The binder covers a surface made of a helix and a neighbouring β-strand on a TonB C-terminal domain-containing protein from Weeksellaceae. Hydrophobic side chains lie between the two, and the strand's backbone is open to hydrogen bonding.

Target sequence: MKKIYPLLFVFLGLFVSAQETPVKTDSIYTMVEENAEFPGGIIEFRKAITNGFDASKIRGSGSLSCEATFVIDREGKISDIQYTGNASLGKEIVRTLSTIKTRWRPAKINGEPVKFMFRFPITMNFQ

The binder is a nanobody, starting from this sequence: EVQLLESGGGLVQPGGSLRLSCAASGRSISDLVMAWFRQAPGKERELVSEILTDGSTNYADSVKGRFTISRDNSKNTLYLQMNSLKPEDTAVYYCNAKDFRGNTFSIYWGQGTLVTVSS

Modelled complex:
Amino acid sequence: MKKIYPLLFVFLGLFVSAQETPVKTDSIYTMVEENAEFPGGIIEFRKAITNGFDASKIRGSGSLSCEATFVIDREGKISDIQYTGNASLGKEIVRTLSTIKTRWRPAKINGEPVKFMFRFPITMNFQ
Amino acid sequence: EVQLLESGGGLVQPGGSLRLSCAASGRSISDLVMAWFRQAPGKERELVSEILTDGSTNYADSVKGRFTISRDNSKNTLYLQMNSLKPEDTAVYYCNAKDFRGNTFSIYWGQGTLVTVSS
């Protein structure tokens, strides 16, 4: 009679863990079940950035780096575009991102679209 | 690493023509976004024309209908055909290449070639 109750509690534990918490539609998530995705994936996103980027705006040499962050909303629009790191690179990346009109596929939790904060690190080699 | 070498600049009268060349080495230009920029004395460097990896082209309004960007992948060379030249086209012309792979965005500049349009 020693081991039957632990198996019963494990079954009840698995049943309780199947409950899902409703997502908050106004919250900005950093951890999701399905990632936001640019149409055609990261390769197409890099092409869109490359096409829009004005190389004449950058001053300096060697290696520059920044991290852009932006919110992808429940409809796949980007907003709140910010940067940290090199100012010359960061300002131009922010400008370039603001010109990209392509809608993302939104991030999802429990099958529901959610607002997601996307982080985009960039290293630039300036020759 | 990509290296870019411009040639074909010179002195030309208004209404004349020049063809600029940019020889690239290190990588195929078919994989790059290639462009021509120019910088006139006392002015900021500005985009003249670009050719994207899919072959589509863009032009500054001031040169549309007069300038034509093209590339020859077999010679790994970018061109700018400049027709109906005006004094305001006087500048140093720079070749530019852009590439974005992984997390690395690479920008390459040539040394420039001088174009002077004057009578």

Every structure and every effect on binding here is predicted by computer, not measured. Residues are numbered sequentially along each chain, not by an antibody scheme, and all mutations are in the binder.

At the start, the binder's third loop, CDR3, pairs with the target strand through the backbones of Asn103, Phe105 and Ile107. Its Phe100 lies against target Arg46, Ile49, Phe120 and Ile122, while its Lys98 hydrogen-bonds to the backbone of target Thr50 and Phe53. Each variant is built from and compared with the reference, the best design so far.

Are S30R, E50D and F105L together harmful or helpful?

Result: Helpful, apparently; predicted binding improves, and this variant becomes the reference. In CDR3, Leu105 keeps the backbone pairing and the contact with target Phe53, but trades target Thr50 and Met124 for Ile122. Leucine may fit this hydrophobic spot better, though its effect is not isolated. Before and after, binder position 30 has no stable contact and position 50 only grazes target Asn51.

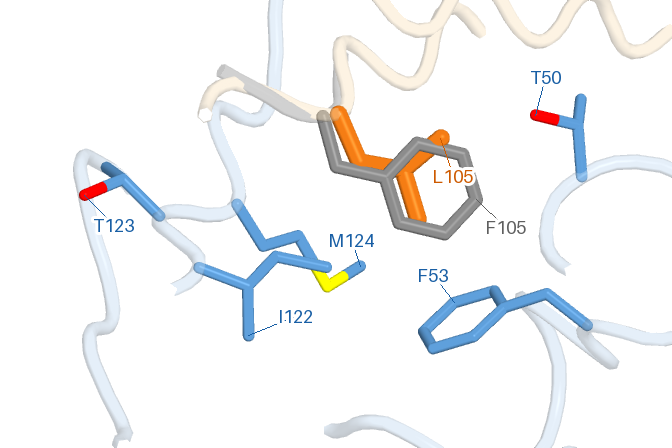
F105L is shown near target Thr50, Phe53, Ile122 and Met124, with the old side chain gray, the new one orange and target residues blue. Dashes in these pictures mark polar contacts in a single prediction; only those that persist from model to model count as bonds in the text.

Tell me whether L52D with F100L affects how the binder binds the target.

Result: It seems to: modelled binding improves, and both are carried forward. In CDR2, Asp52 loses leucine's packing against target Asn51, while Leu100 exchanges target Ile122 for Thr50. The binder shifts two residues along the strand, so its Leu105 now pairs with target Pro121 and Thr123, and its Asp54 gains a salt bridge to target Lys47. The benefit may come from this rearrangement as a whole.

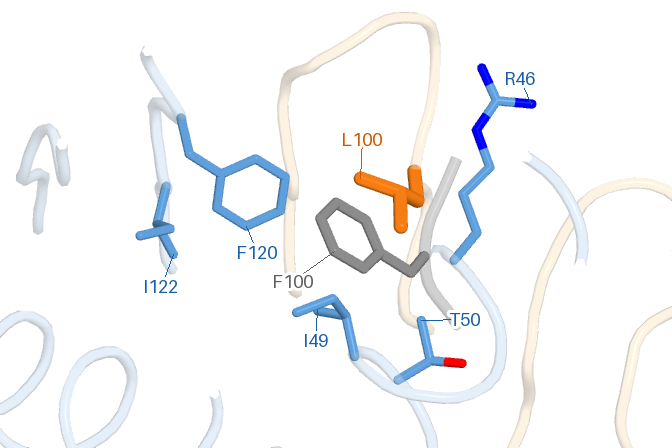
F100L is shown with target Arg46, Ile49, Thr50, Phe120 and Ile122.

Give me a call on L100A, R101Y and L105T: keep, cut, or indifferent?

Result: Cut; predicted binding worsens sharply, and no reliable bound structure emerges. In the reference, the two leucines cover target Ile49, Phe53, Phe120 and Ile122, whereas binder Arg101 hardly reaches the target. Smaller alanine and threonine probably leave that hydrophobic patch poorly filled.

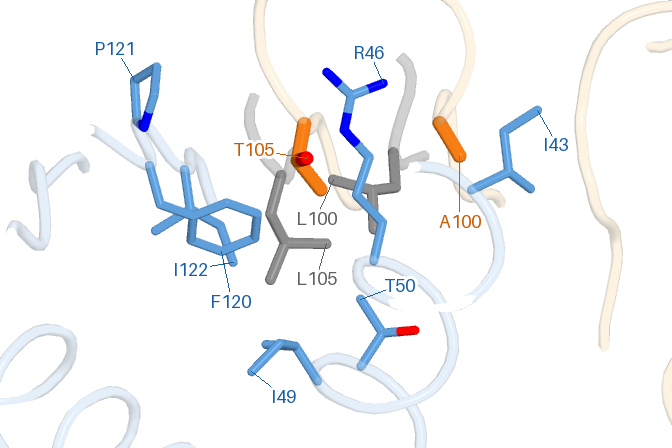
L105T and L100A are shown with target Ile49, Thr50, Phe120 and Ile122.

Is S106A with I107L harmful or helpful?

Result: Harmful, according to the prediction. Ala106 lacks the hydroxyl with which serine hydrogen-bonds to target Thr123. Leu107 retains isoleucine's backbone pairing and its contacts with target Phe53 and Met124. Either the lost bond or the altered side-chain branching could be responsible.

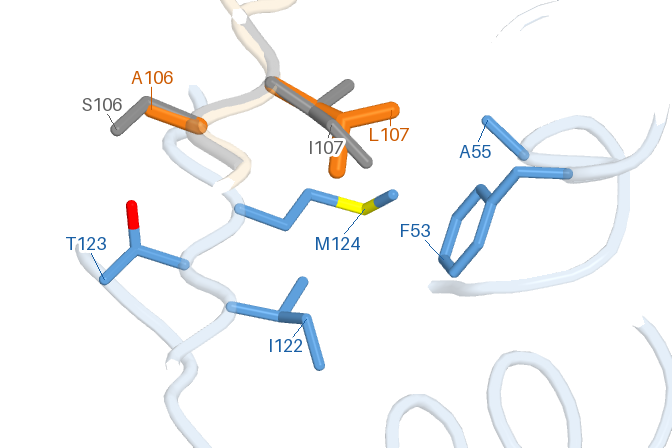
I107L and S106A are shown with target Phe53, Thr123 and Met124.

Do D52T, G102Q and I107E affect how the binder binds?

Result: They seem to: computed binding weakens greatly, and the binder cannot be placed with confidence. Binder positions 52 and 102 make only glancing contacts in the reference, but Ile107 rests on target Phe53 and Met124. Burying a charged glutamate there is the likeliest problem.

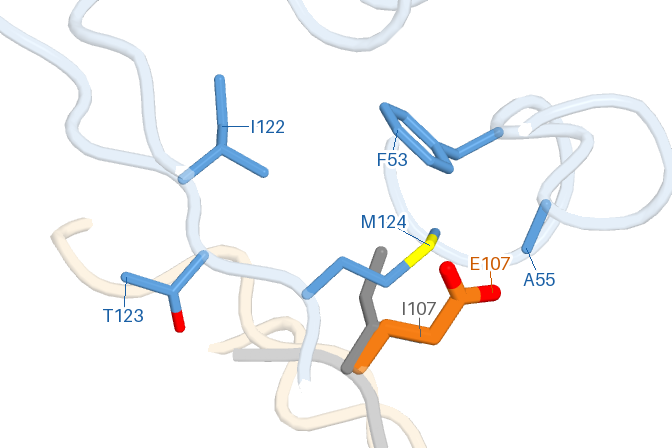
I107E is laid onto the reference pose beside target Phe53, Ala55 and Met124.

What is the call on I107Y with Y108G: keep, cut, or indifferent?

Result: Cut; binding is expected to be far weaker, and the pose is uncertain. Tyrosine may be too bulky for the site of binder Ile107. Glycine at 108 removes a ring that lies against target Asn125, and it may also loosen the paired strand.

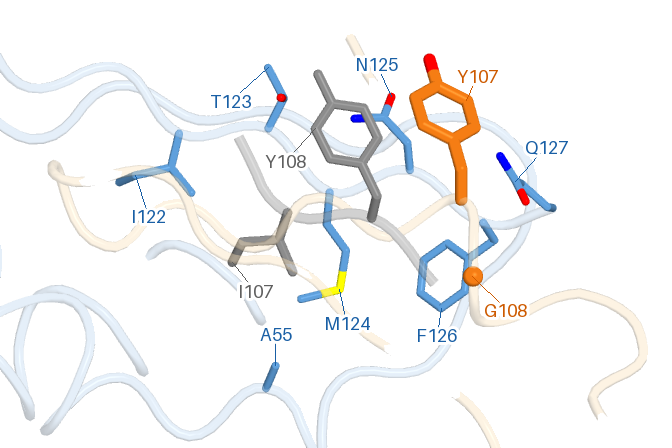
I107Y and Y108G are laid onto the reference pose beside target Met124, Asn125 and Phe126.

Are D52E, L100D and N103I harmful or helpful?

Result: Very harmful, the prediction suggests. Asp100 only skims the target helix that leucine packed against, consistent with a charge being unwelcome beside target Ile49 and Phe120. Ile103 gains contact with target Pro121, and Glu52 stays peripheral. The salt bridge to target Lys47 disappears, as does binder Leu105's contact with target Phe53.

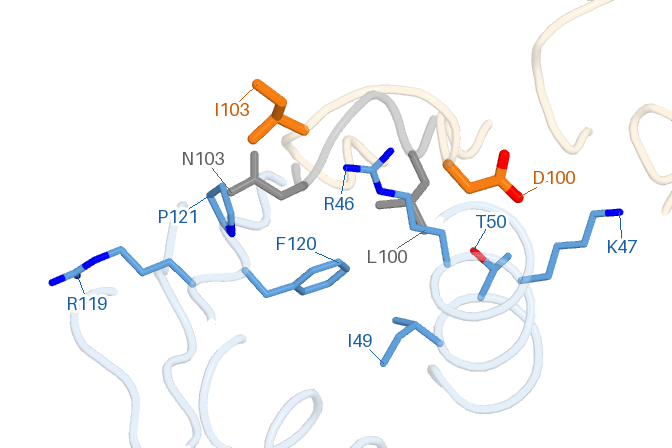
L100D and N103I are shown with target Arg46, Ile49, Phe120 and Pro121.

Tell me whether L100P, T104I and I107L affect binding.

Result: They seem to: predicted binding falls steeply, leaving no dependable pose to inspect. In the reference, all three positions pack against the target, with Thr104 on target Pro121. Proline could both distort CDR3 and sacrifice Leu100's hydrophobic contacts, but the other mutations may contribute.

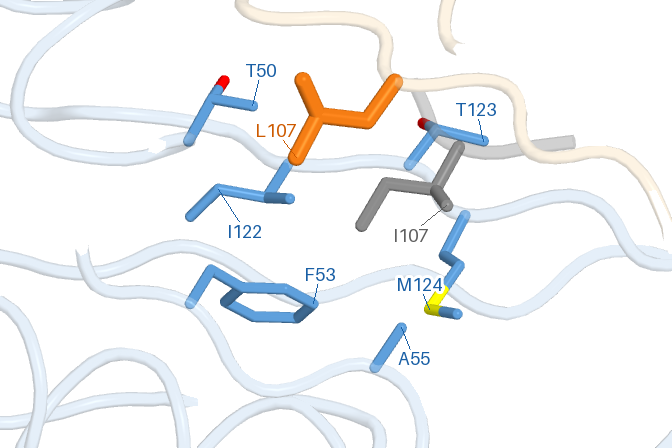
I107L is shown with target Thr50, Phe53, Ile122 and Met124.

Give me a call on D54H, G102E and N103S: keep, cut, or indifferent?

Result: Cut; modelled binding is much worse. In CDR2, His54 loses aspartate's salt bridge to target Lys47, while binder positions 102 and 103 still touch the target only lightly. The missing charge pair is the clearest change, but it may not explain so large a drop.

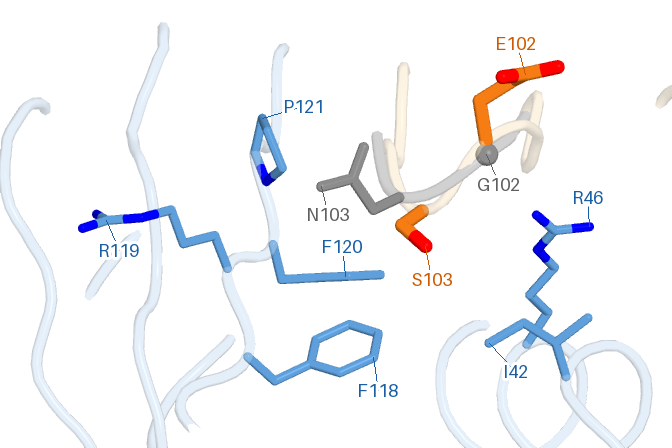
N103S and G102E are shown with target Arg46, Arg119, Phe120 and Pro121.

Are L100Y, T104I and L105N harmful or helpful?

Result: Harmful, apparently, with a large predicted loss. The pose shifts: Tyr100 hydrogen-bonds to the helix but leaves target Ile49 and Phe120, and Asn105 leaves target Phe53. Ile104 adds contact with target Ile122, while binder Val33, Phe37 and Asp54 lose theirs. New polar bonds seem a poor exchange for the hydrophobic packing.

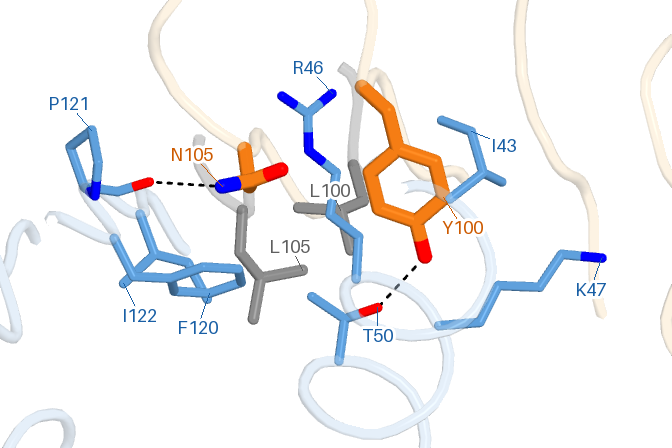
L105N and L100Y are shown with target Arg46, Thr50, Phe120 and Ile122.

Does V33P with N103D affect how the binder binds?

Result: It doesn't appear to; predicted binding is about level, and the reference stays. In CDR1, Pro33 sits against target Thr50 as valine does, and Asp103 remains at the fringe near target Phe120 and Pro121. An added backbone hydrogen bond from binder Leu100 to target Arg46 brings no evident net gain.

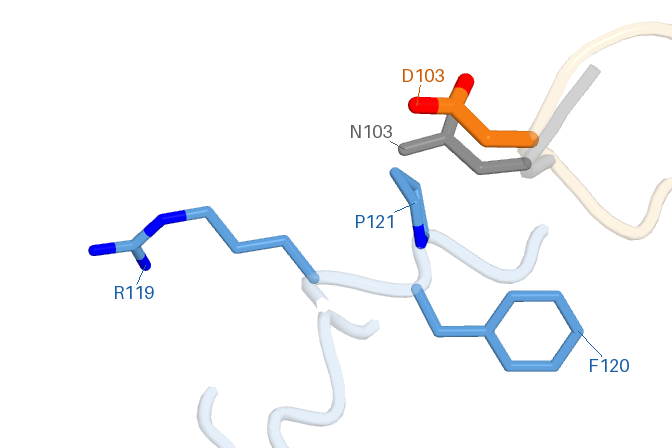
N103D is shown with target Arg119, Phe120 and Pro121.

What is the call on D54L, R101K and N103M: keep, cut, or indifferent?

Result: Cut; computed binding worsens greatly, with no trustworthy pose. Leucine cannot replace binder Asp54's salt bridge to target Lys47, and the other two mutations alter CDR3 residues that only brush the target. Losing the charge may matter, but the cause remains uncertain.

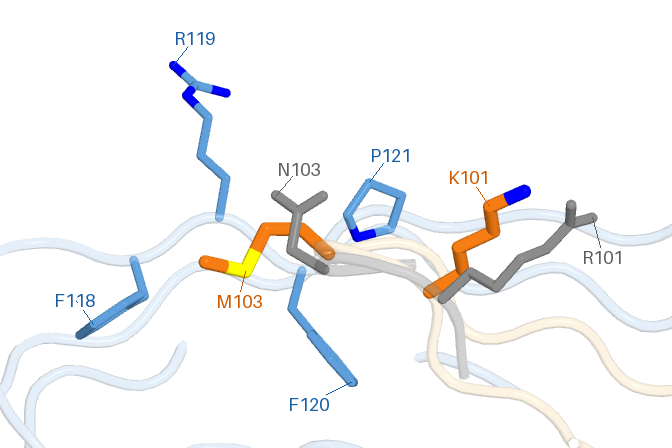
N103M and R101K are laid onto the reference pose beside target Phe118, Arg119, Phe120 and Pro121.

Are L32A, D50E and L100F harmful or helpful?

Result: Helpful, apparently; predicted binding improves, making this the reference. The restored Phe100 lies against target Arg46, Ile49 and Phe120, and binder Asn103 now also meets target Phe120. Binder position 32 still has no lasting contact, and Glu50 just reaches target Asn51. The aromatic ring may fill its site better, though it is not tested alone. The gain comes despite losing the salt bridge to target Lys47 and binder Ser106's hydrogen bond, so neither seems essential.

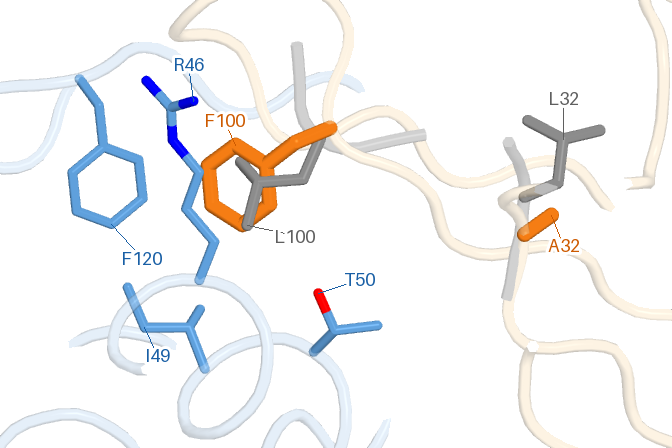
L100F and L32A are shown with target Arg46, Ile49, Thr50 and Phe120.

Tell me whether G102R with I107L affects binding.

Result: It seems to: modelled binding weakens. Arg102 loses glycine's backbone hydrogen bond to target Arg46 and brings a like charge near it, while binder Asn103 lets go of target Arg119 and Phe120. Leu107 keeps isoleucine's packing partners. A disturbed loop tip is a plausible cause, although leucine at 107 is again part of a losing variant.

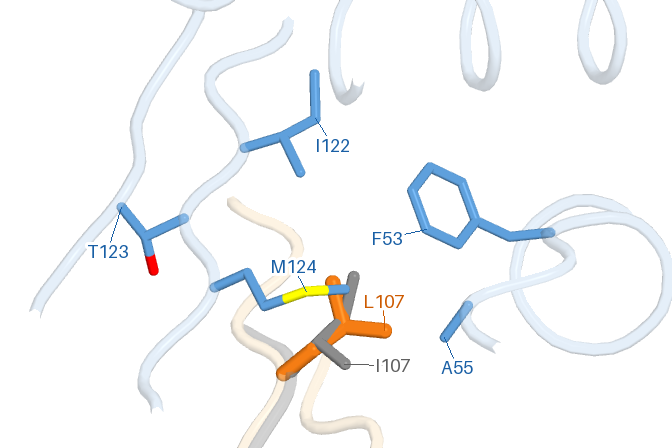
I107L is shown with target Phe53, Ala55, Ile122 and Met124.

Give me a call on N96D, G102L and L105M: keep, cut, or indifferent?

Result: Cut; expected binding is far worse. Met105 reaches more of the hydrophobic patch, adding target Ile49 and Phe120, but Leu102 loses the bond to target Arg46. Binder Lys98 also loses its hydrogen bonds to the backbone of target Thr50 and Phe53. Asp96, which like asparagine only grazes target Ala55, might draw that lysine away.

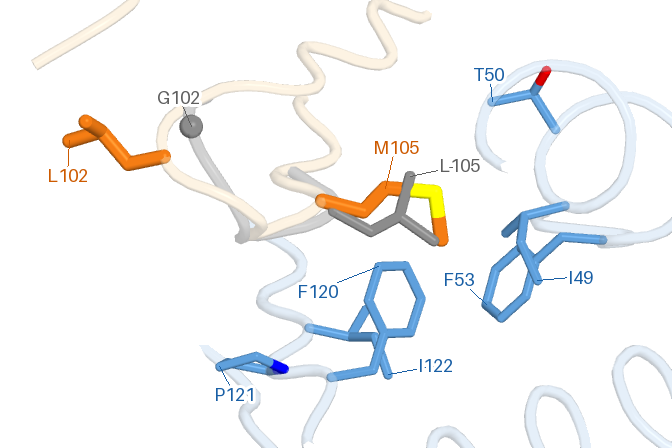
L105M and G102L are shown with target Ile49, Phe53, Phe120 and Ile122.

Is F100Y with L105N harmful or helpful?

Result: Harmful, by the prediction. Tyr100 hydrogen-bonds to target Thr50 but gives up target Ile49 and Phe120. Asn105 bonds to target Arg46 but leaves target Phe53, and binder Val33 and Phe37 lose their packing. As with the earlier variant carrying this pair, these sites seem to prefer nonpolar side chains.

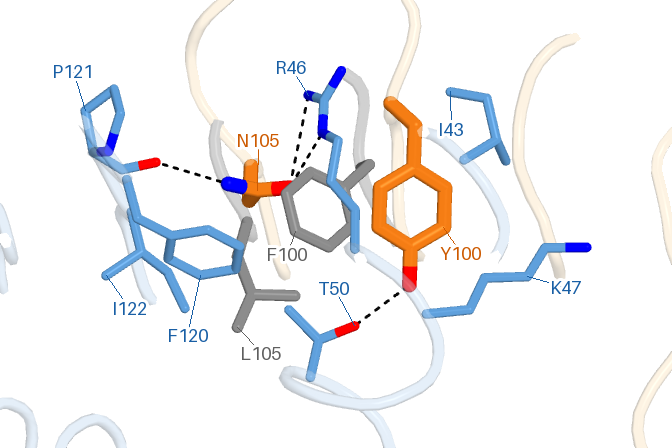
L105N and F100Y are shown with target Arg46, Lys47, Thr50 and Phe120.

Do L105I, S106Y and I107L affect how the binder binds?

Result: They seem to: predicted binding weakens sharply. The strand pairing slips two residues, back to its starting alignment. Ile105 still touches target Phe53 and Ile122, but Tyr106 moves from target Thr123 to Asn125 and Gln127, and Leu107 leaves target Phe53 for Ala55 and Phe126. Side-chain shape along this stretch may help set the alignment.

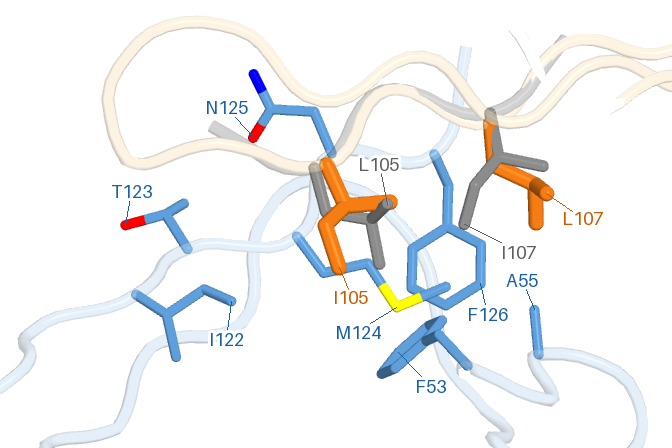
L105I and I107L are shown with target Phe53, Ala55, Met124 and Phe126, with the old binder laid onto the new pose.

What is the call on D52L with G102D: keep, cut, or indifferent?

Result: Keep; predicted binding improves. The restored Leu52 packs against target Asn51, where aspartate had no stable contact. Binder Val33 and Thr53 also engage that asparagine, and Thr53 meets target Lys47. Asp102 loses glycine's bond to target Arg46 and makes no consistent contact, so closer CDR2 packing is the likelier explanation, though the mutations are not separated.

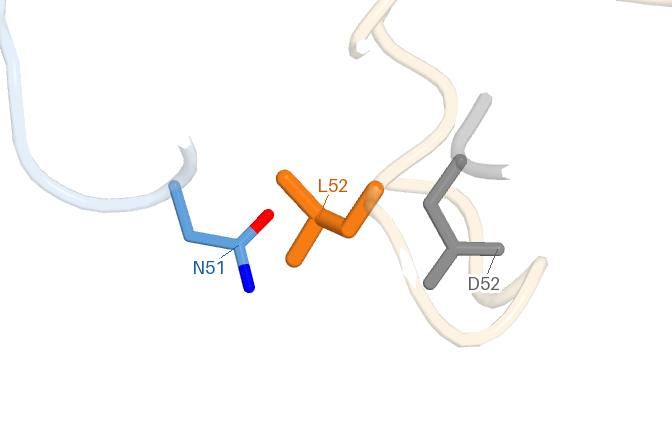
D52L is shown with target Asn51.

This last variant is the best overall, with a confidently modelled interface and far better predicted binding than the start. It carries S30R, L32A, G102D and F105L, as binder positions 50, 52 and 100 have returned to their original residues.

Final sequence: EVQLLESGGGLVQPGGSLRLSCAASGRSIRDAVMAWFRQAPGKERELVSEILTDGSTNYADSVKGRFTISRDNSKNTLYLQMNSLKPEDTAVYYCNAKDFRDNTLSIYWGQGTLVTVSS

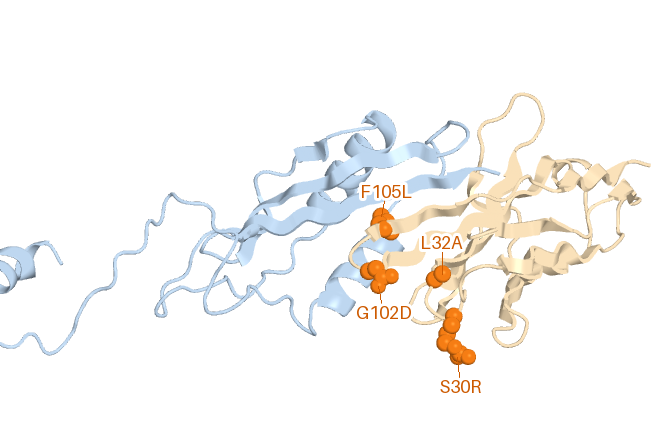
The final complex is shown with the target pale blue, the binder pale orange and side chains that differ from the start as orange spheres.

The predictions favor a binder that extends the target's sheet, with binder Leu105, Ile107 and Trp109 pairing along the backbone from target Pro121 to Gln127. Nonpolar side chains cover the adjoining patch: phenylalanine or leucine at 100 against target Ile49 and Phe120, leucine at 105 against target Phe53 and Ile122, and isoleucine at 107 against target Phe53 and Met124. Along the helix, the favored design has Lys98 bonding to the target backbone, with Val33, Leu52 and Thr53 gathered around target Asn51.

The predictions disfavor small or polar residues at binder positions 100 and 105, proline at 100, and every tested replacement of Ile107, even leucine. Variants with methionine or isoleucine at 105, or without Asp54, also fare poorly. Because mutations always come in groups, each preference is an inference, but together they suggest avoiding extra hydrogen bonds that come at the cost of hydrophobic fit.